The starting design is an antibody Fv directed at a stress-response A/B barrel domain-containing protein from Bacteroidales.

Target sequence: MIKHIVTFKLTGTPAERKEIANKFKDALMALPLTIDVLKSIEVGINENPSENWDIVLTAVVEKMEDVETYAKHPAHVAAAALLAGHKADRACVDYTY

Starting design: VH: QVQLVQSGAEVKKPGASVKVSCKASGYTFTFYNIHWVRQAPGQGLEWMGYILAFYRKIKYNEKFRGKATMTSDTSASTAYMELSSLRSDDTAVYYCAREEVYTFSFQYWGQGTTVTVSS VL: DIVMTQSPSTLSASVGDRVTITCKASQDIEYSLAWYQQKPGKAPKLLISDASSLASGVPSRFSGSGSGTEFTLTISSLQPDDFATYFCQQVSDFPWTFGQGTKLEIK

Here is the predicted structure of the unmutated complex.
Amino acid sequence: MIKHIVTFKLTGTPAERKEIANKFKDALMALPLTIDVLKSIEVGINENPSENWDIVLTAVVEKMEDVETYAKHPAHVAAAALLAGHKADRACVDYTY
Amino acid sequence: QVQLVQSGAEVKKPGASVKVSCKASGYTFTFYNIHWVRQAPGQGLEWMGYILAFYRKIKYNEKFRGKATMTSDTSASTAYMELSSLRSDDTAVYYCAREEVYTFSFQYWGQGTTVTVSS
Amino acid sequence: DIVMTQSPSTLSASVGDRVTITCKASQDIEYSLAWYQQKPGKAPKLLISDASSLASGVPSRFSGSGSGTEFTLTISSLQPDDFATYFCQQVSDFPWTFGQGTKLEIK
């Protein structure tokens, strides 16, 4: 099994970043219903004011090649499009567990 | 192969309207933001806004609100931009472009549609 | 609106020269910057995304650097094919905005 962990730093006021993070979370949480390789997804929105990254997802897939299948899936692409005009940075770690 | 093909050049009189099309192929149209960018003769690039068919979301640059109307036809994989109440300073090349995932840059552009407004 | 200011507006250089074009944002945009090349009568071509990531099919003589408010596009050894106008674009906040352009003329 593979964990695909992605974090995003958003742009805007704190209120704007929260609003976008919640919309993105809702879209991501719907993806297991339509993306067969996506076994599960957890989405967390940062609550620690001393940290400056806004949102993290933890996706689980069976094998490393499924990460690309998930990433290129049209439903994921549409969810990612919600971040247009609001993304400052992205970081990703993929590992076997 | 991703491709964006725009409708042909248009010559219009002041006060008319024009509807530019951008037909997409090589990918699933409804899931990507399609942007419109204009370039007046000898000028730089101006972002006009985008449409995302899947969420029925449209974002306009406020400079073009009321001037431009963006629509799409998912069954034809086509985005449209209509310009109303044309003036001579609407003379420009109008591009459609597809936004790339997470980078939000424009890897794929239409060939451009020249709109000329002359009295 | 975020104002993107390029310098110089026009640059003359010879084949083989190292060329640097700068782009300044009126506020912090972190890494949310793209560079485009445009030739007369053609659509813009993506060169760089996320300030420094080279787009597919773009020659390695092109590179981007910077973050925050100051960014550079560098061509390490200018080729005849590089004669064009170059634009930066911020994709941090709406409305998305382009720099005014830098015309690169080969002597």

Numbering is sequential along each chain. Binder residues are marked VH or VL, and unmarked residues belong to the target. The VH loops lie along an alanine-rich helical stretch from Pro74 to Leu83, with VH Tyr102 reaching Phe8 and Arg90 on the strands. The VL loops meet Ala84 to Ala88, along with Lys9 and Thr11. All structures and binding effects here are computed, and none is measured.

## Variant 1: VH F31I

VH Phe31, in CDR-H1, rests against Pro74, Ala75 and Ala78. How does F31I affect the bound state?

Prediction: The bound state is stabilised, and this becomes the running best. Isoleucine trades Ala75 for Val77, while VH Phe104 gains Ala80 and VL Ser32 hydrogen-bonds to the Ala88 backbone. A smaller aliphatic group may let the helix settle closer.

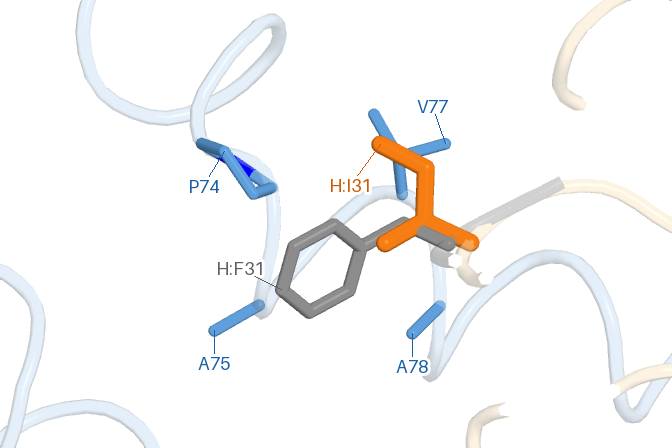
VH F31I beside Pro74, Ala75, Val77 and Ala78, with the old side chain gray, the new one orange and target residues blue. Each close-up shows one of several predicted models, with close polar atoms joined by dashes; the description keeps to bonds found in a majority of the models.

## Variant 2: VH Y32I

Next door, VH Tyr32 touches Val77. Does Y32I leave binding intact?

Prediction: No, it impairs binding. Isoleucine still meets Val77, but VH Phe104 loses Ala80. The ring may support the neighbouring loop.

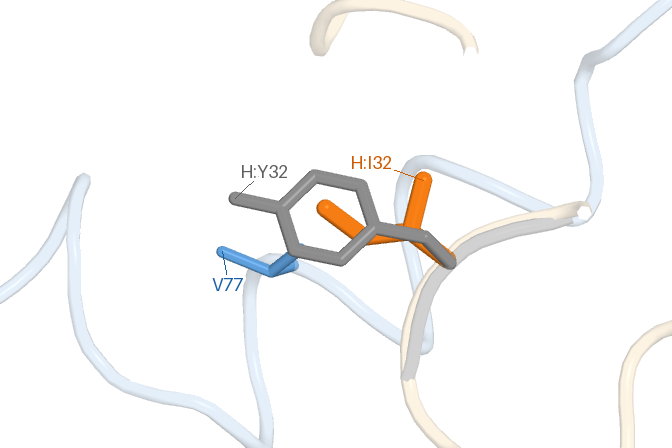
VH Y32I beside Val77.

## Variant 3: VH F104S

VH Phe104, in CDR-H3, lies against Ala80, Leu83, Ala84 and Lys87. Does the binder attach better after F104S?

Prediction: No, it attaches far less well. Serine only grazes Ala84 and Gly85. Despite some new contacts nearby, VH Tyr102 loses Phe24 and Leu83, and VL Glu30 loses Ala88. The phenyl ring probably fills a hydrophobic space that serine cannot.

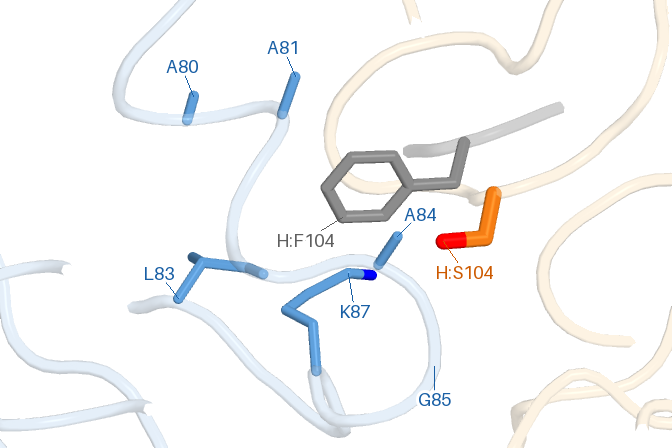
VH F104S with Ala80, Leu83, Ala84, Gly85 and Lys87.

## Variant 4: VH I31Y

VH Ile31 contacts Pro74, Val77 and Ala78. Would the I31Y variant bind better or worse than the running best?

Prediction: Worse. Tyrosine returns to phenylalanine's pattern, touching Ala75 instead of Val77, and VH Phe104 loses Ala80. Aromatic rings seem too bulky for the closest fit here.

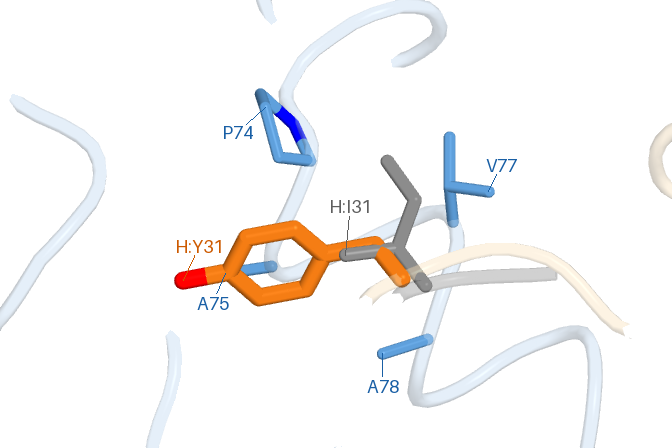
VH I31Y beside Pro74, Ala75, Val77 and Ala78.

## Variant 5: VL S92Y

VL Ser92, in CDR-L3, hydrogen-bonds to Thr11 through its own backbone. What does S92Y do to target engagement?

Prediction: Engagement is probably stronger, and the mutation is carried forward. Tyrosine keeps that bond and leans on Thr11 and Ala88, although VL Glu30 and VL Ser32 give up their interactions with Ala88. Covering this patch likely outweighs those losses.

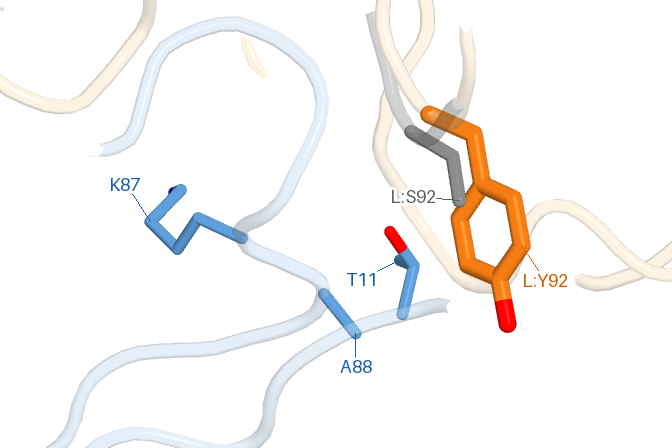
VL S92Y with Thr11, Lys87 and Ala88.

## Variant 6: VH F54D

VH Phe54, in CDR-H2, covers Ala78. How would you characterise the impact of F54D on the bound state?

Prediction: The bound state is greatly destabilised. Aspartate makes no lasting target contact, presumably because a short, charged group is a poor partner for alanine's methyl.

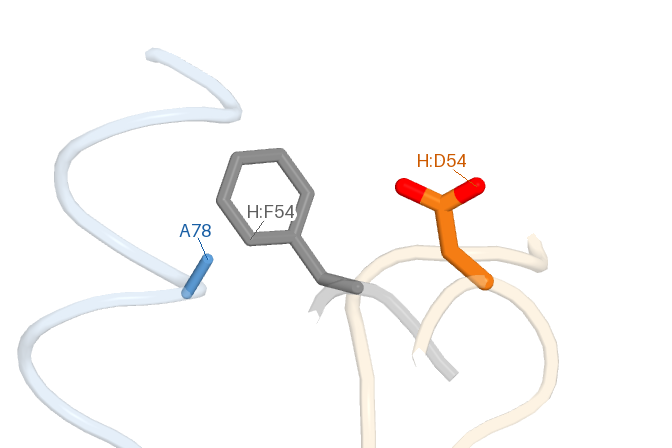
VH F54D beside Ala78.

## Variant 7: VH F104R

VH Phe104 sits among Ala80, Leu83, Ala84 and Lys87. Does F104R leave binding intact?

Prediction: No, it severely impairs binding. No reliable bound arrangement emerges, so new contacts are unknown. Burying a positive charge near Lys87 is a plausible cost.

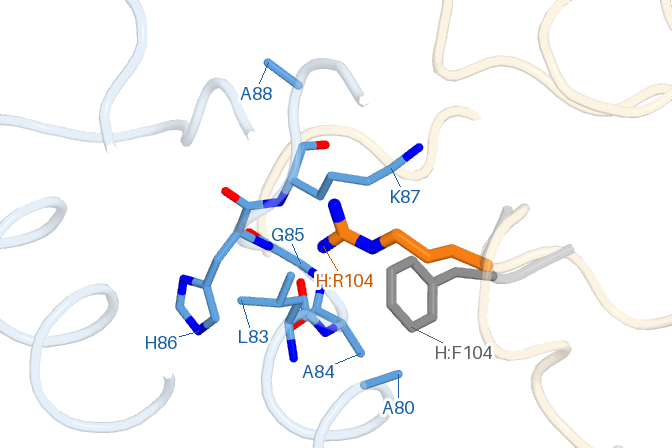
VH F104R laid onto the earlier design's pose, with Ala80 and Leu83 through Ala88.

## Variant 8: VL Y92F

VL Tyr92 covers Thr11 and Ala88, with a backbone hydrogen bond to Thr11. Does the binder attach better after Y92F?

Prediction: No, about as before, so tyrosine stays. Phenylalanine keeps the same interactions, suggesting that the hydroxyl adds little.

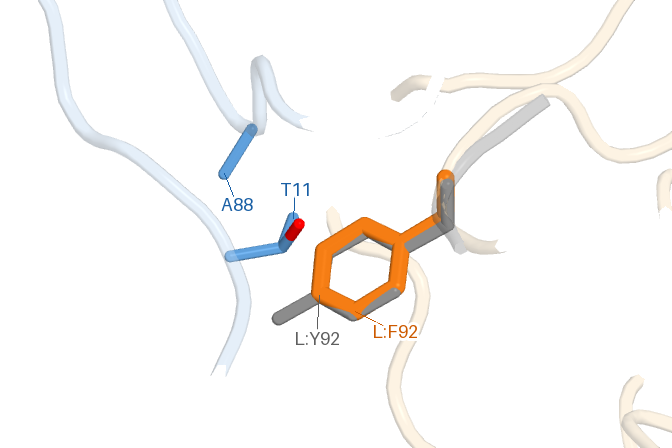
VL Y92F beside Thr11 and Ala88.

## Variant 9: VH L52F

VH Leu52, in CDR-H2, rests on Ala81. Would the L52F variant bind better or worse than the running best?

Prediction: Far worse. Phenylalanine touches Ala78 as well as Ala81, but VH Asn33 loses its hydrogen bond to the Ala81 backbone and VH Tyr55 loses Ala78. The larger group probably crowds its neighbours.

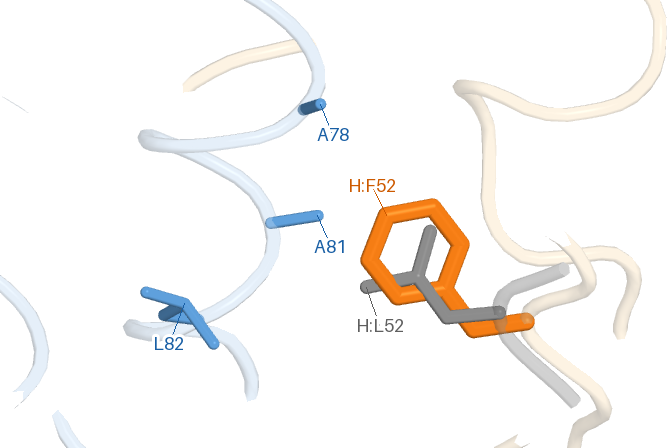
VH L52F with Ala78, Ala81 and Leu82.

## Variant 10: VL D50W

VL Asp50, in CDR-L2, forms a salt bridge with Lys87 in the starting design but only brushes it in the running best. What does D50W mean for engagement?

Prediction: Engagement is probably much weaker, and the binder cannot be placed with confidence. Tryptophan removes a complementary charge and may be too large to fit.

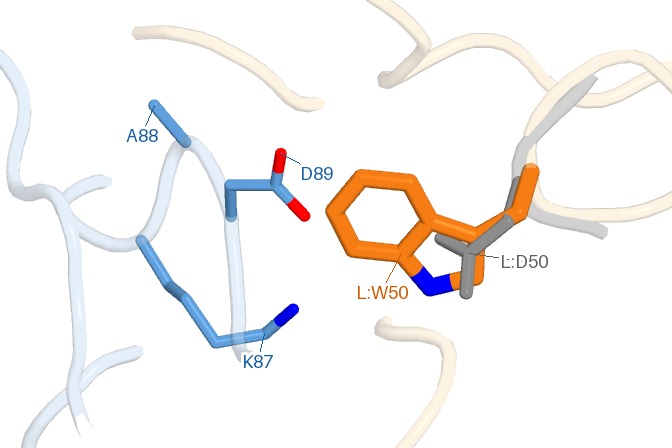
VL D50W with Lys87, Ala88 and Asp89.

## Variant 11: VH N33L/VL W96L

VH Asn33 hydrogen-bonds to the Ala81 backbone, and VL Trp96 lies over Ala84 and Gly85. How does N33L/W96L affect the bound state?

Prediction: It is greatly destabilised. VH Leu33 touches Ala81 and Ala84 without the hydrogen bond, and VL Leu96 makes no consistent target contact. Either loss could be responsible, or both.

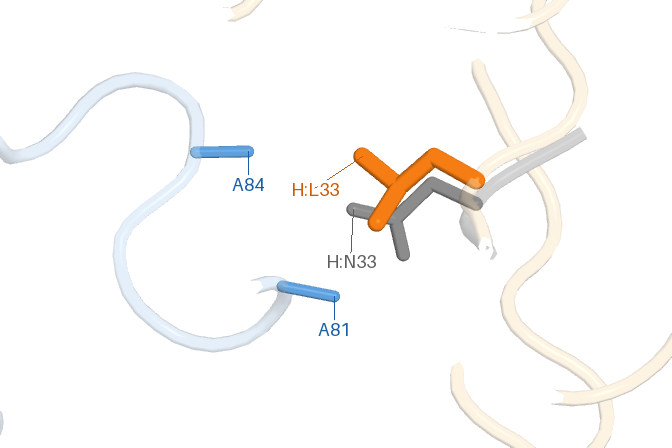
VH N33L beside Ala81 and Ala84.

## Variant 12: VH F54V/K57F

VH Phe54 covers Ala78, while VH Lys57 just reaches Leu82. Does F54V/K57F leave binding intact?

Prediction: No, it sharply impairs binding. VH Val54 merely skims Ala78, and VH Phe57 finds no stable partner. Uncovering Ala78 would fit the F54D result, but this pair does not separate the causes.

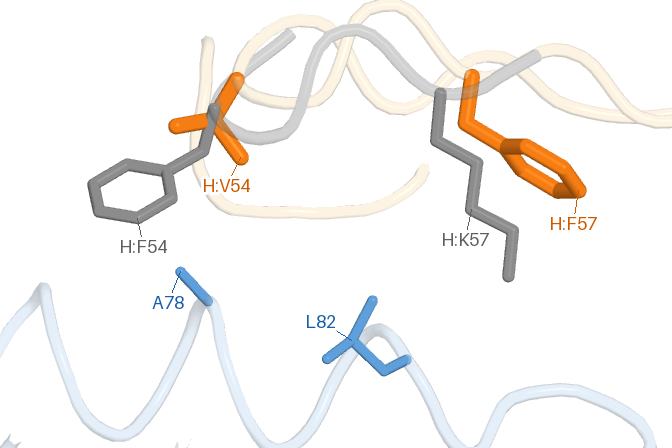
VH F54V/K57F with Ala78 and Leu82.

## Variant 13: VH Y32M

VH Tyr32 leans on Val77. Does the binder attach better after Y32M?

Prediction: No, it attaches less well. Methionine also touches Val77, so the contacts do not explain the drop. Together with Y32I, it suggests that hydrophobicity alone cannot replace tyrosine.

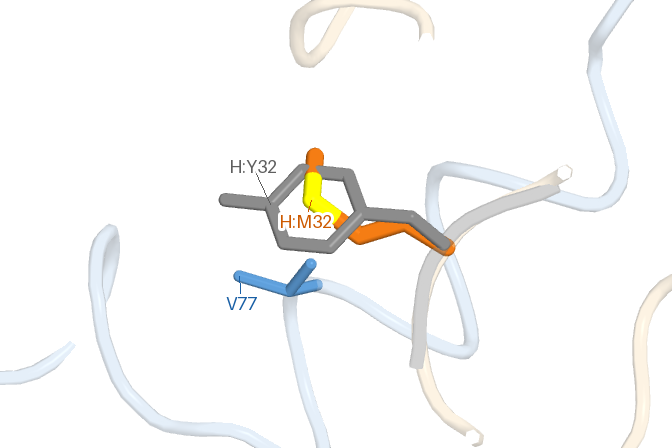
VH Y32M beside Val77.

## Variant 14: VH V101K

VH Val101, in CDR-H3, also meets Val77. Would the V101K variant bind better or worse than the running best?

Prediction: Far worse, with no dependable model of the complex. A long, charged side chain probably suits this close, nonpolar contact poorly.

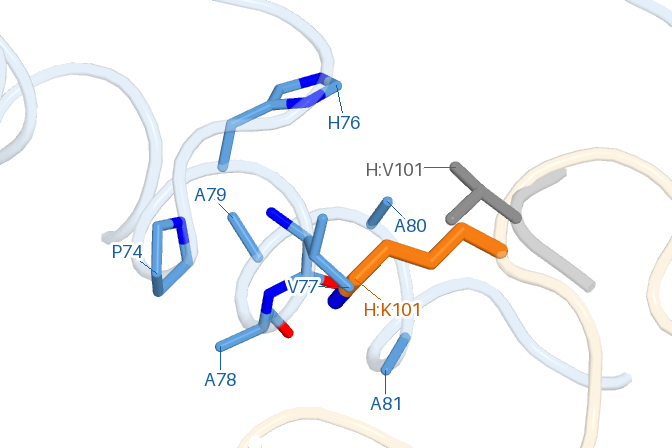
VH V101K laid onto the earlier design's pose, with Pro74 and His76 through Ala81.

## Variant 15: VL S32F

VL Ser32, in CDR-L1, lightly touches Lys87 and Ala88. What is the consequence of S32F for engagement?

Prediction: Engagement is probably much weaker, and the binder's placement becomes uncertain. Light contact need not mean spare room, and the ring may clash with the target.

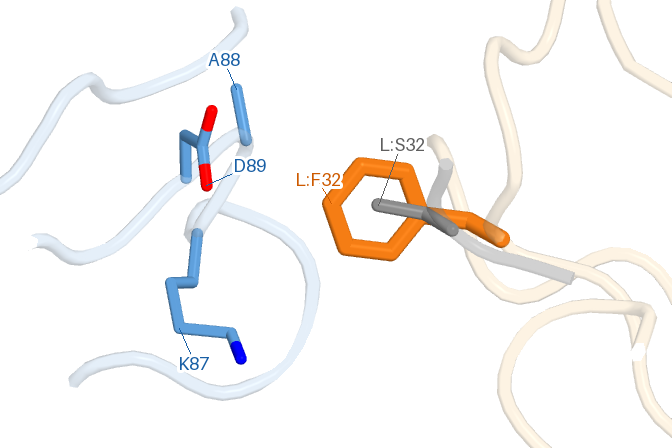
VL S32F with Lys87, Ala88 and Asp89.

## Variant 16: VH I31A/VL E30Y

VH Ile31 touches Pro74, Val77 and Ala78. VL Glu30 forms a salt bridge with Lys9 but lies near the like-charged Asp89. How does I31A/E30Y affect the bound state?

Prediction: It is stabilised, and both mutations are carried forward. VH Ala31 keeps Pro74 and Val77 and makes a backbone-to-backbone hydrogen bond with Ala78. VH Thr28 gains Pro74 and VH Phe54 gains Ala75. VL Tyr30 lies against Lys9 and Ala88, while VL Tyr92 loses its hydrogen bond to Thr11. A closer approach to the helix and relief of charge repulsion may both help, but neither mutation is tested alone.

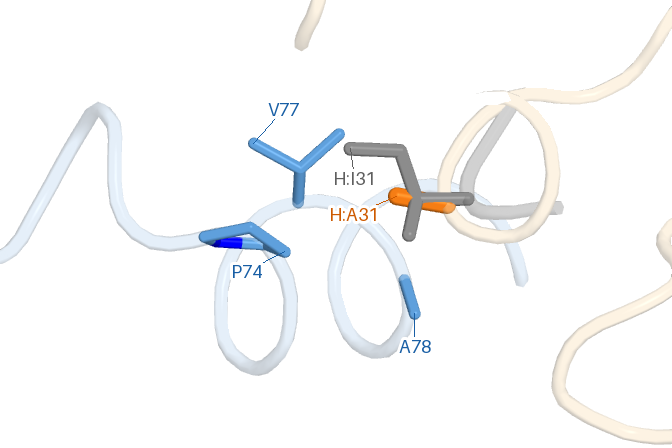
VH I31A beside Pro74, Val77 and Ala78.

## Variant 17: VL Y92A/D93G

VL Tyr92 covers Thr11 and Ala88, and VL Asp93 grazes Gly85. Does Y92A/D93G leave binding intact?

Prediction: Yes, essentially untouched, and the running best stays. VL Ala92 regains the backbone bond to Thr11, and VL Gly93 still grazes Gly85. VL Tyr30 now reaches Thr11, perhaps compensating for the missing ring.

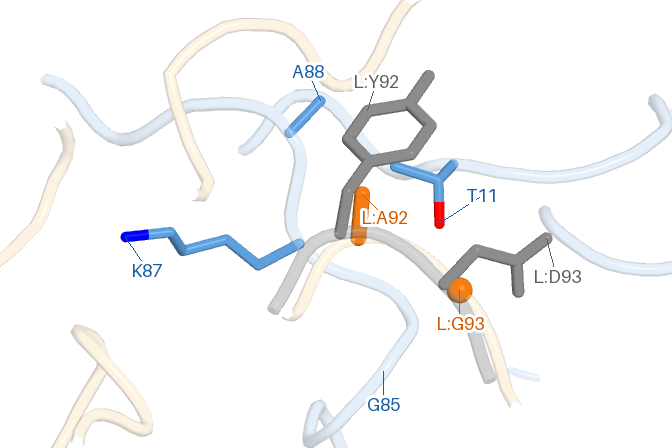
VL Y92A/D93G with Thr11, Gly85, Lys87 and Ala88.

## What the predictions favor

The best design is variant 16, predicted to bind far better than the start. Its net mutations are VH F31A and VL E30Y/S92Y.

Final design: VH: QVQLVQSGAEVKKPGASVKVSCKASGYTFTAYNIHWVRQAPGQGLEWMGYILAFYRKIKYNEKFRGKATMTSDTSASTAYMELSSLRSDDTAVYYCAREEVYTFSFQYWGQGTTVTVSS VL: DIVMTQSPSTLSASVGDRVTITCKASQDIYYSLAWYQQKPGKAPKLLISDASSLASGVPSRFSGSGSGTEFTLTISSLQPDDFATYFCQQVYDFPWTFGQGTKLEIK

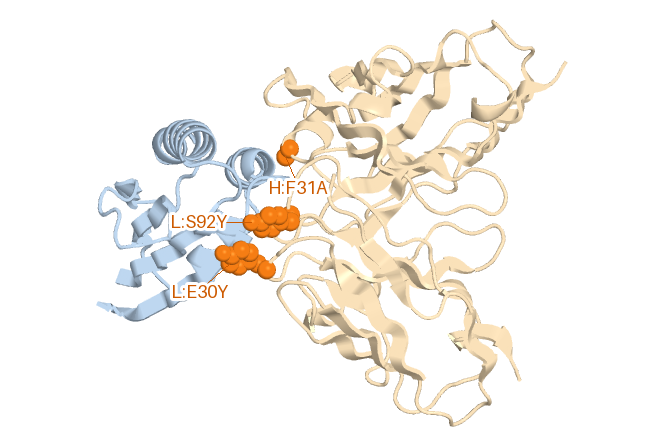
The whole final complex, with the target pale blue, the binder pale orange and side chains that differ from the start as orange spheres.

Along the helix, the predictions favor closely fitted, largely nonpolar side chains: aromatics at VH 32, 54 and 104, leucine at VH 52, valine at VH 101 and an aliphatic residue at VH 31. VH Tyr102 looks central, hydrogen-bonding to His76 and Lys87, though it is never varied. VH Asn33 and VL Trp96, changed only together, seem worth keeping.

On the VL side, they favor a small residue at 32 and an acidic one at 50, both near Lys87, although only bulky replacements are tried. Aromatic cover over Thr11 and Ala88 appears useful, whether from VL 92 or possibly VL 30.

The changes to avoid, on these predictions, are placing charge against the nonpolar helix face, removing the rings that cover it, and adding bulk at VH 52, VL 32 or VL 50.